Student: Which surface of the target, an ESAT-6-like protein from Mycobacteriaceae, does this antibody Fv cover?

Tutor: Mostly two helices and the loop between them, where charged side chains mix with alanines and glycines. All structures and binding effects here come from computation, not experiment.

Student: Here is the target: MSTDITVQFERTRQLAAELDAEAAKVKQILEEETALMADIGGMWSGTASEQFNQQYREWNKEADEEAQALDQLCAAVHAGIDTLNTTESDVAGMFT

And the starting Fv: VH: QVQLQESGPGLVAPSQSLSITCTVSGFSLLSHNVNWVRQPPGKGLEWLGMIKADGTTYYNSALKSRLSISKDNSKSQVFLKMNSLHTDDTARYYCARDQLGRLAYWGQGTTLTVSS VL: DIVLTQSPASLSASVGETVTITCRASGNIGWELAWYQQKQGKSPQLLVYYASILKDGVPSRFSGSGSGTQYSLKINSLQPDDFGSYYCQHLGSDSKTFGGGTKLEIK

Predicted starting complex, target first:
């Protein structure tokens, strides 16, 4: 039981770090897509440019929201680890 | 609360090396990028470089030969090193968190003076 | 590398006036441009990114526009708190150069 709690804690820390790294990969893709769309938009003019600009702004807003959601998810996982650490410490204190 | 705080030596002699530390809190260096920017007294902002979450680095091409950026993810620290200092390197040095290519969170900066 | 040229280098205006600051890029950067405000003795603060998107919490009297090589920051109805320096920045994936800055002073 004590060994199982310790293994769960270490596994949870590793998963949190992996989630942070995966969130960074997703945000990097969003950044690369944003840069590509900005480059494309700079090549056009007239009505096509205006309509593309409108779609690009909507996409940027969605990319921002996704990046923020990833940040919130990572923060929630780390907060959960802090709770597990508190619970583990409390249980260990009962045996001393 | 996202925070960045720079710390450095304050005063360094010419031809020596600079090491400035950016200590971050409220976010993970595994999931965010960090940039370095400096500002000489009475002058504008100059981008120095960045380190991405995955450890990849990019540098201002004019300064690349003298710059090195690294980090310690477990200590939440990013390091700026600059060699062969000149008096022109006297500036306030900032670190800033980069998300989707723009800098929304900045430290307060630390002043470096390069003087004999 | 992209060079950003801001103009004017300095500008005097009264509270309540509307001002426009410009930024010209040495090559086409599409919408990869941000604007920052820096008050004396303070860190820069992001105002606008991707040429025209206002950061949350920035007053709507600020607006950005432009694409390609020509960009503008417009500040309607200047407030006392708006005086300071303004910088444009290229949002490059491997280089993030700043413009030379514009100092906005009270008249």
């Amino acid at each position: 039981m004590s060994t199982d709690i310790t293994v769960q804690f270490e596994r949870t820390r590793q998963l949190a770090a992996e989630l942070d790294a995966e969130a960074a990969k997703v945000k990097q893709i969003l950044e690369e897509e944003t840069a590509l769309m900005a480059d494309i938009g700079g090549m056009w003019s007239g009505t096509a440019s205006e309509q593309f600009n409108q779609q690009y702004r909507e996409w940027n807003k969605e990319a921002d929201e996704e990046a923020q959601a990833l940040d919130q998810l990572c923060a929630a996982v780390h907060a959960g680890i802090d709770t597990l650490n508190t619970t583990e410490s409390d249980v260990a204190g009962m045996f001393t | 609360q996202v925070q960045l705080q720079e710390s450095g030596p304050g005063l360094v002699a010419p031809s020596q090396s600079l090491s400035i530390t950016c200590t971050v809190s409220g976010f993970s260096l595994l999931s965010h990028n960090v940039n370095w920017v400096r500002q000489p007294p009475g002058k504008g902002l100059e981008w120095l470089g960045m380190i991405k979450a995955d450890g990849t680095t990019y540098y201002n091409s004019a300064l690349k030969s003298r710059l090195s950026i690294s980090k310690d993810n477990s200590k939440s620290q990013v390091f700026l090193k600059m060699n062969s200092l000149h008096t022109d390197d006297t500036a306030r040095y900032y670190c800033a968190r980069d998300q989707l290519g723009r800098l929304a969170y900045w430290g307060q900066g630390t002043t470096l003076t390069v003087s004999s | 590398d992209i060079v950003l040229t801001q103009s004017p280098a300095s500008l005097s205006a009264s509270v309540g006036e509307t001002v426009t600051i410009t930024c010209r890029a040495s090559g086409n950067i599409g919408w990869e441009l941000a604007w920052y405000q820096q008050k004396q003795g303070k860190s820069p603060q992001l105002l606008v990114y991707y040429a025209s998107i206002l950061k949350d919490g920035v007053p709507s009297r600020f607006s950005g526009s432009g694409s390609g090589t020509q960009y503008s920051l417009k500040i309607n109805s200047l407030q006392p708190d708006d005086f300071g320096s303004y910088y444009c920045q290229h949002l490059g994936s491997d280089s993030k150069t700043f413009g030379g800055g514009t100092k906005l002073e009270i008249k």

Numbering is sequential along each chain. HC and LC mark the antibody's heavy and light chains; unlabelled residues are the target's.

The first variant combines LC N28→Q, LC W31→F and LC Y50→W. The asparagine hydrogen-bonds to G42's backbone, the tryptophan covers A38, G41, F52, N53 and Y56, and the tyrosine meets T34 and N60. What happens?

Tutor: It ranks about the same, so the parent sequence stays. LC Q28 rests on G42 without the hydrogen bond, LC F31 meets N53, Y56 and R57, and LC W50 keeps the old partners. Individual effects could be cancelling.

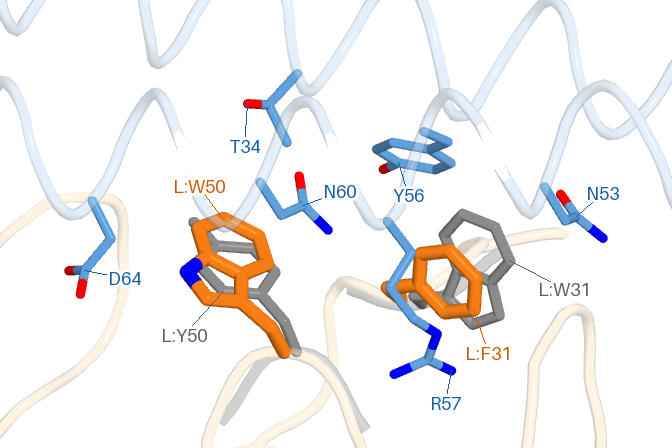
LC W31→F and LC Y50→W near T34, N53, Y56, R57 and N60, with old side chains gray, new ones orange and target residues blue. In every panel, a dashed line is a polar contact in that particular model; only those that persist from model to model count as bonds in the text.

Student: Next come HC L100→P, HC G101→Q and LC E32→N. The leucine lies against K27, E31, A63 and A67, the glycine's backbone bonds to E31, and the glutamate touches A35 and A38.

Tutor: This is expected to be a far weaker binder, with no reliable placement. Adding proline and removing glycine may distort CDR-H3, though no mutation is isolated.

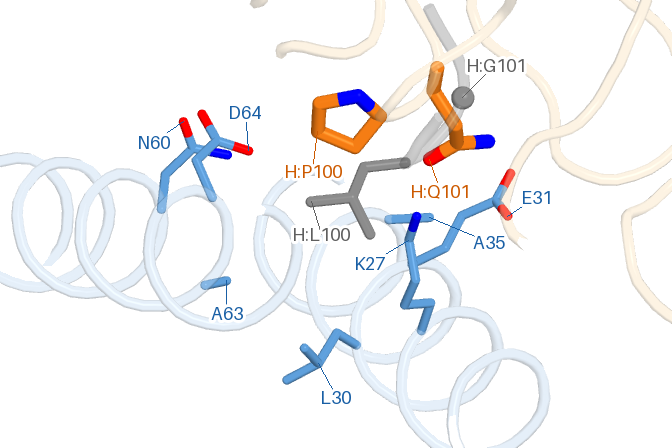
HC L100→P and HC G101→Q near K27, E31 and A63.

Student: What about HC L100→K, LC N28→L and LC W31→Y, changing that leucine, the G42 hydrogen bond and the tryptophan beside Y56?

Tutor: Predicted binding is far weaker, and the complex's geometry is uncertain. Burying lysine's charge could be costly, but the other mutations may contribute.

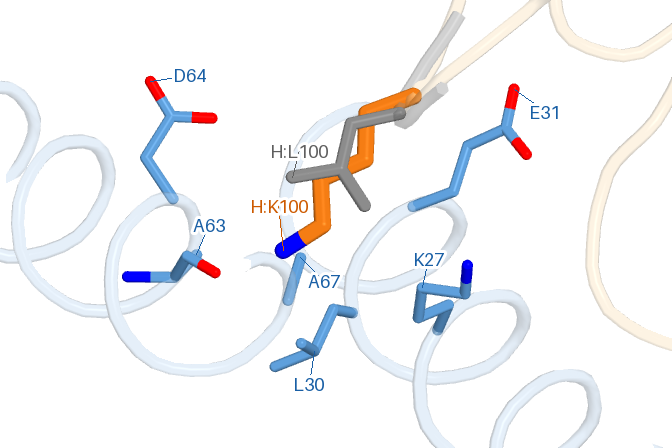
HC L100→K laid onto the parent's pose, near L30, E31 and A67.

Student: And LC E32→F alone, beside A35 and A38?

Tutor: The modelled interaction gets weaker. The ring reaches M37, A38 and G41, while the antibody shifts: CDR-H1 leaves A17 and D20 for A24 and K27. The ring may be awkward to accommodate against this helix.

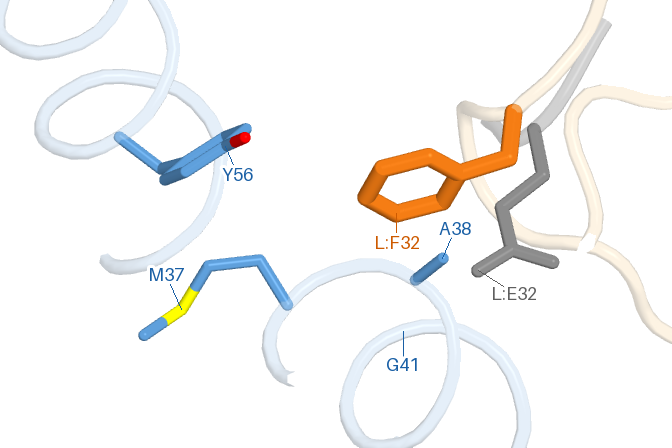
LC E32→F with M37, A38 and G41.

Student: Does LC E32→Y, at the same alanines, differ?

Tutor: It ranks far worse than the parent sequence and yields no trustworthy pose. Together, the two results suggest aromatic bulk suits this spot poorly.

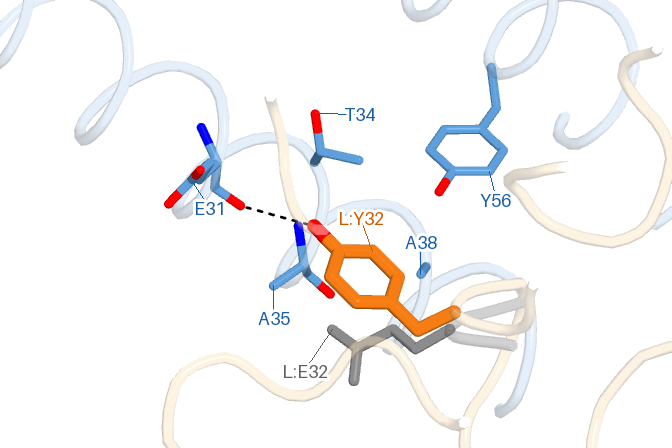
LC E32→Y near T34, A35 and A38.

Student: Now HC S31→Y, HC R97→K and HC L100→V. The serine touches D20 and bonds to K27 through its backbone, the arginine grazes D71, and the leucine sits between the helices.

Tutor: The set is predicted to destabilize the complex greatly, leaving its arrangement unresolved. Tyrosine might crowd the helix, or valine might fall short of leucine's reach.

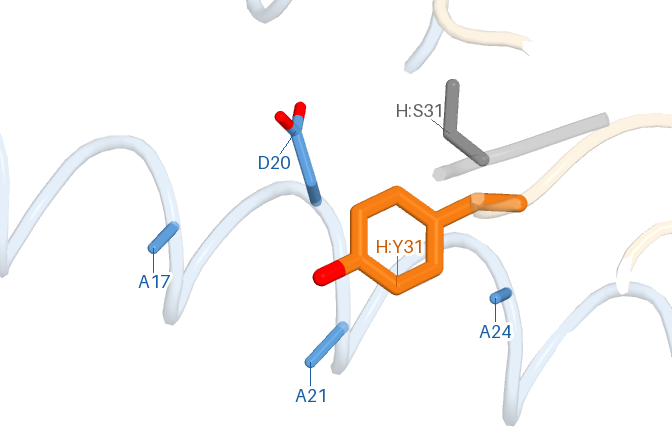
HC S31→Y near A17, D20 and A24.

Student: What does HC L100→N do by itself, against K27, E31, A63 and A67?

Tutor: It is predicted to bind far more weakly, with no dependable docking. Asparagine is near leucine's size but polar, so this site probably needs a hydrophobic side chain.

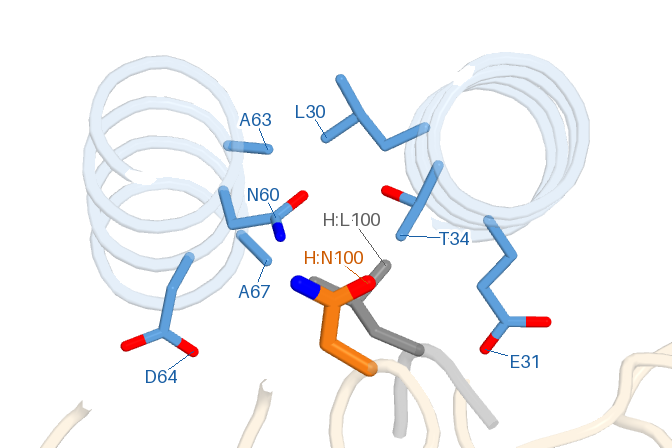
HC L100→N among L30, E31, A63 and A67.

Student: And HC A53→D, where the alanine only brushes A24?

Tutor: That ranks far worse too, without a credible pose. So light a contact hardly explains it; perhaps a carboxylate lacks room or water there.

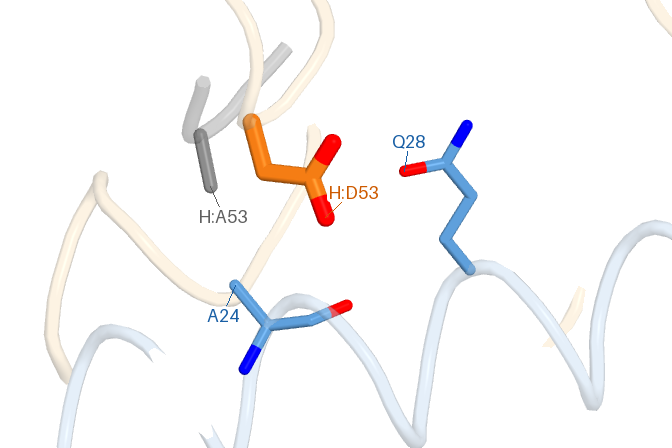
HC A53→D beside A24 and Q28.

Student: LC Y50→F removes a hydroxyl from the ring against T34 and N60. What follows?

Tutor: A weaker binder is expected. The ring keeps both partners and HC L100 adds contact with D64, so the contacts leave the decline unexplained.

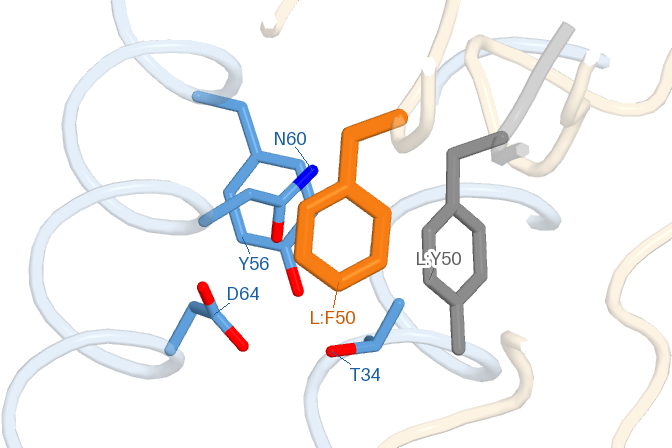
LC Y50→F with T34, Y56 and N60.

Student: Consider HC D54→S, HC Q99→Y and LC W31→I. The aspartate has no lasting contact, the glutamine hydrogen-bonds to K27 and D71, and the tryptophan spans A38, G41, F52, N53 and Y56.

Tutor: This variant is predicted to bind more tightly and becomes the parent sequence. HC Y99 bonds to K27's backbone and lies against K27, E31 and A67. LC I31 meets N53, Y56 and R57, and HC S54 skims Q28 and E32.

The antibody shifts, with CDR-H1 leaving A17 and D20, HC S31 settling on A24 and K27, and HC N33 bonding to E31. Tyrosine's packing may help, as may removing an acid near E32, but the credit cannot be divided.

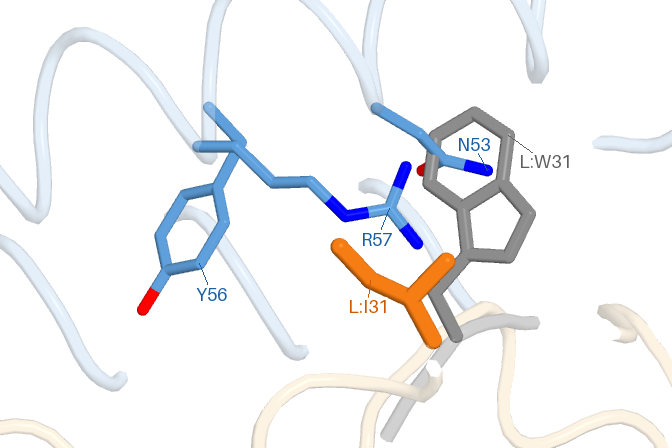
LC W31→I with N53, Y56 and R57.

Student: From that parent, what does HC Y99→R do to the contacts with K27, E31 and A67?

Tutor: The modelled interaction gets far weaker, and no convincing pose emerges. Despite nearby E31, arginine may be a poor substitute for a neutral ring lying beside positive K27.

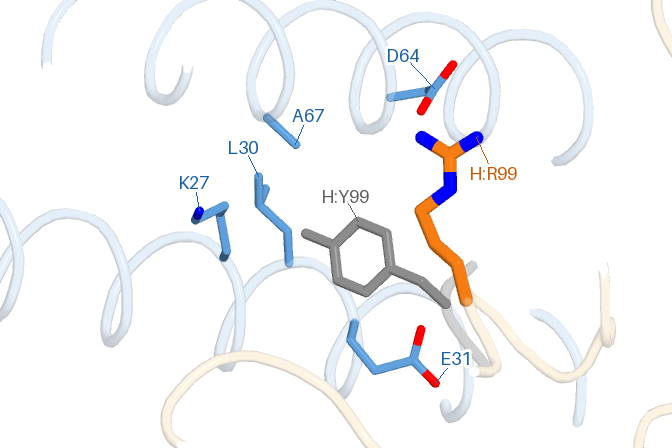
HC Y99→R laid onto the parent's pose, near K27, E31 and A67.

Student: Next are HC S31→Q, HC R102→D and LC I29→N. The serine touches A24 and K27, the arginine bonds to N60 and leans on D64, and the isoleucine grazes G42.

Tutor: They rank far worse, with the placement in doubt. Aspartate facing D64 could be repelled, although that mutation is not tested alone.

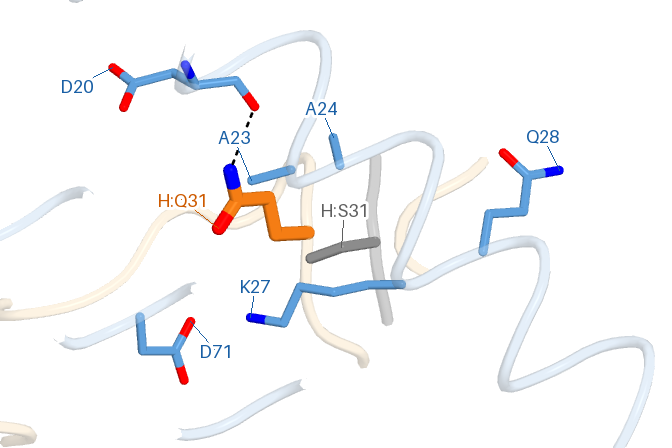
HC S31→Q near A24, K27 and Q28.

Student: How about HC Y99→D, LC S52→Q and LC G92→N? The tyrosine covers K27, E31 and A67, the serine bonds to R57, and the glycine has no regular partner.

Tutor: Much weaker binding is predicted, with no settled geometry. Replacing the ring with an acid near E31 is one plausible cause.

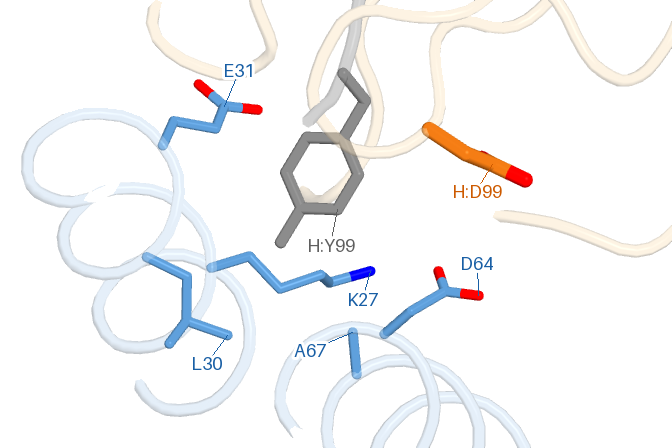
HC Y99→D near K27, E31 and A67.

Student: And HC Y99→A, HC R102→Y and LC S52→N, altering that ring, the arginine at N60 and D64, and the R57 hydrogen bond?

Tutor: This is expected to be a far weaker binder, again without a firm pose. Alanine cannot fill the ring's space, but any of the mutations could matter.

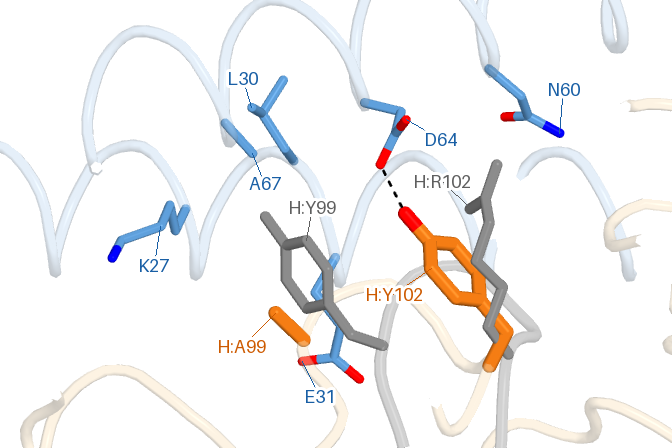
HC Y99→A and HC R102→Y near K27, E31, N60 and D64.

Student: Then LC Y50→I. In this parent, tyrosine touches A38, Y56 and N60, hydrogen-bonds to Y56, and bonds to R57 through its backbone.

Tutor: The mutation is predicted to stabilize the complex and joins the parent sequence. Isoleucine gives up those bonds and nestles against Y56, R57 and N60. Salt bridges form from HC K52 to E32 and HC R102 to D64, and LC N28 gains packing with G42. A compact, branched side chain may let the whole interface seat better.

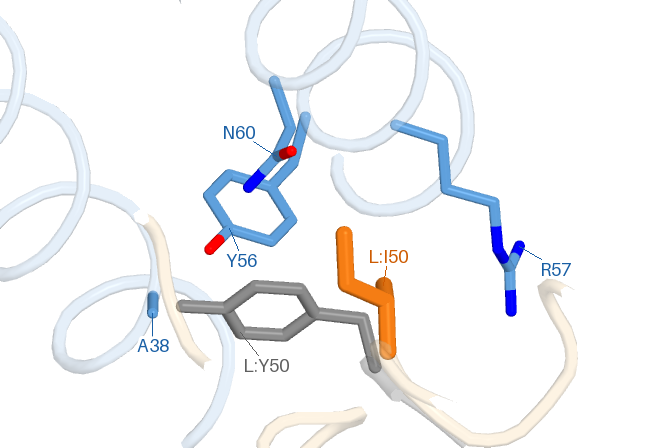
LC Y50→I with A38, Y56, R57 and N60.

Student: Suppose HC S31→A, at A24 and K27, accompanies LC I31→W and LC I50→Y, where both isoleucines touch Y56 and R57?

Tutor: It ranks far worse. The alanine keeps its partners, but LC W31 turns to G41, S49 and N53, and LC Y50 to A38 and Y56. Despite some gains elsewhere, the HC K52 salt bridge and LC N28's hold on G42 vanish. The rings probably disturb the fit, though the alanine's share is unknown.

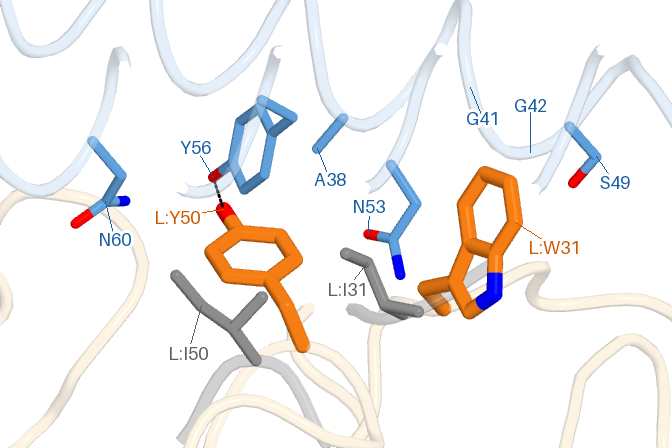
LC I31→W and LC I50→Y near A38, G41, N53 and Y56.

Student: What about LC S93→H, where serine hydrogen-bonds to D39?

Tutor: Predicted binding is essentially unchanged, and the parent sequence stays. Histidine keeps the bond and adds packing against D39, apparently with little benefit.

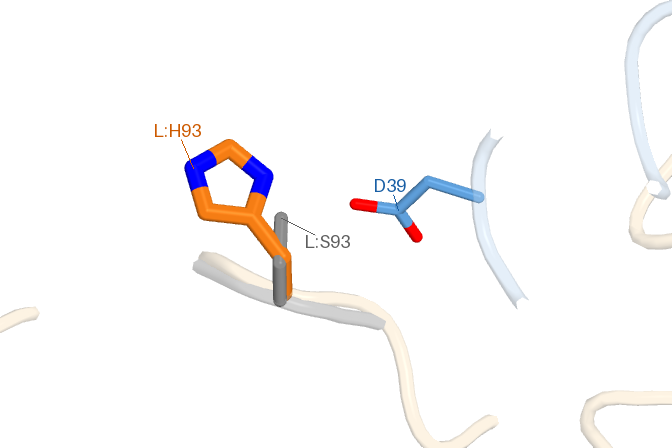
LC S93→H beside D39.

Student: And LC G30→L, where glycine just skims G41 and G42?

Tutor: The modelled interaction gets weaker. Leucine reaches A38, G41, G42 and F52, and the heavy chain gains some contacts. However, the HC K52 salt bridge, HC L100's backbone bond to N60 and LC N28's packing on G42 are lost. Added bulk may unseat the rest.

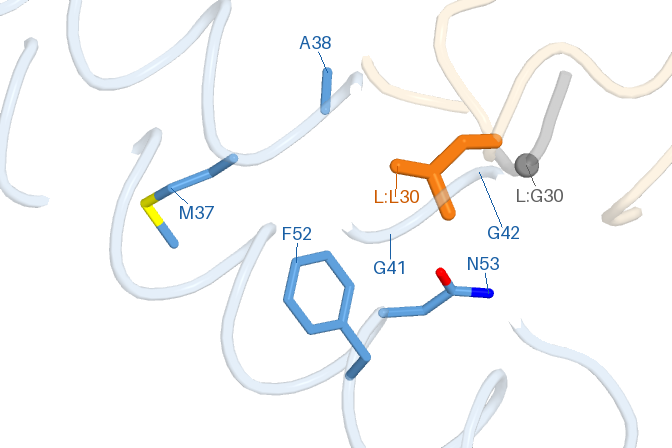
LC G30→L with A38, G41, G42 and F52.

Student: Which design comes out best overall?

Tutor: The one carrying HC D54→S, HC Q99→Y, LC W31→I and LC Y50→I. It ranks far better than the start and has a confidently modelled interface.

Its sequence is: VH: QVQLQESGPGLVAPSQSLSITCTVSGFSLLSHNVNWVRQPPGKGLEWLGMIKASGTTYYNSALKSRLSISKDNSKSQVFLKMNSLHTDDTARYYCARDYLGRLAYWGQGTTLTVSS VL: DIVLTQSPASLSASVGETVTITCRASGNIGIELAWYQQKQGKSPQLLVYIASILKDGVPSRFSGSGSGTQYSLKINSLQPDDFGSYYCQHLGSDSKTFGGGTKLEIK

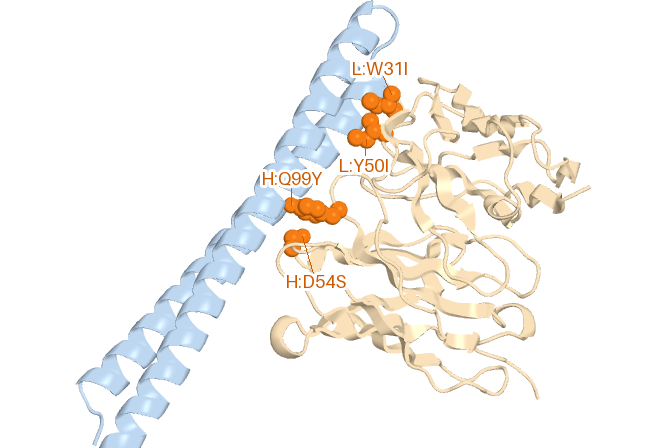
The whole final complex, with the target pale blue, the binder pale orange and side chains differing from the start as orange spheres.

Student: So what does this target want from a binder?

Tutor: The predictions favor hydrophobic packing between the helices: leucine at HC 100 against T34, A63 and D64, beside tyrosine at HC 99 over K27, E31 and A67. Around Y56 and R57, they favor compact isoleucines at LC 31 and LC 50, with direct support only for the latter.

Polar partners surround this core: HC N33 with E31, HC K52 with E32, HC R102 with N60 and D64, LC N28 with the G42 and W44 backbone, LC S52 with R57, and LC S93 with D39.

The predictions disfavor a polar side chain at HC 100, charge at HC 99 or HC 53, aromatic rings at LC 32 and bulk at LC 30. Extra local contacts appear to help only when the rest of the interface stays well seated.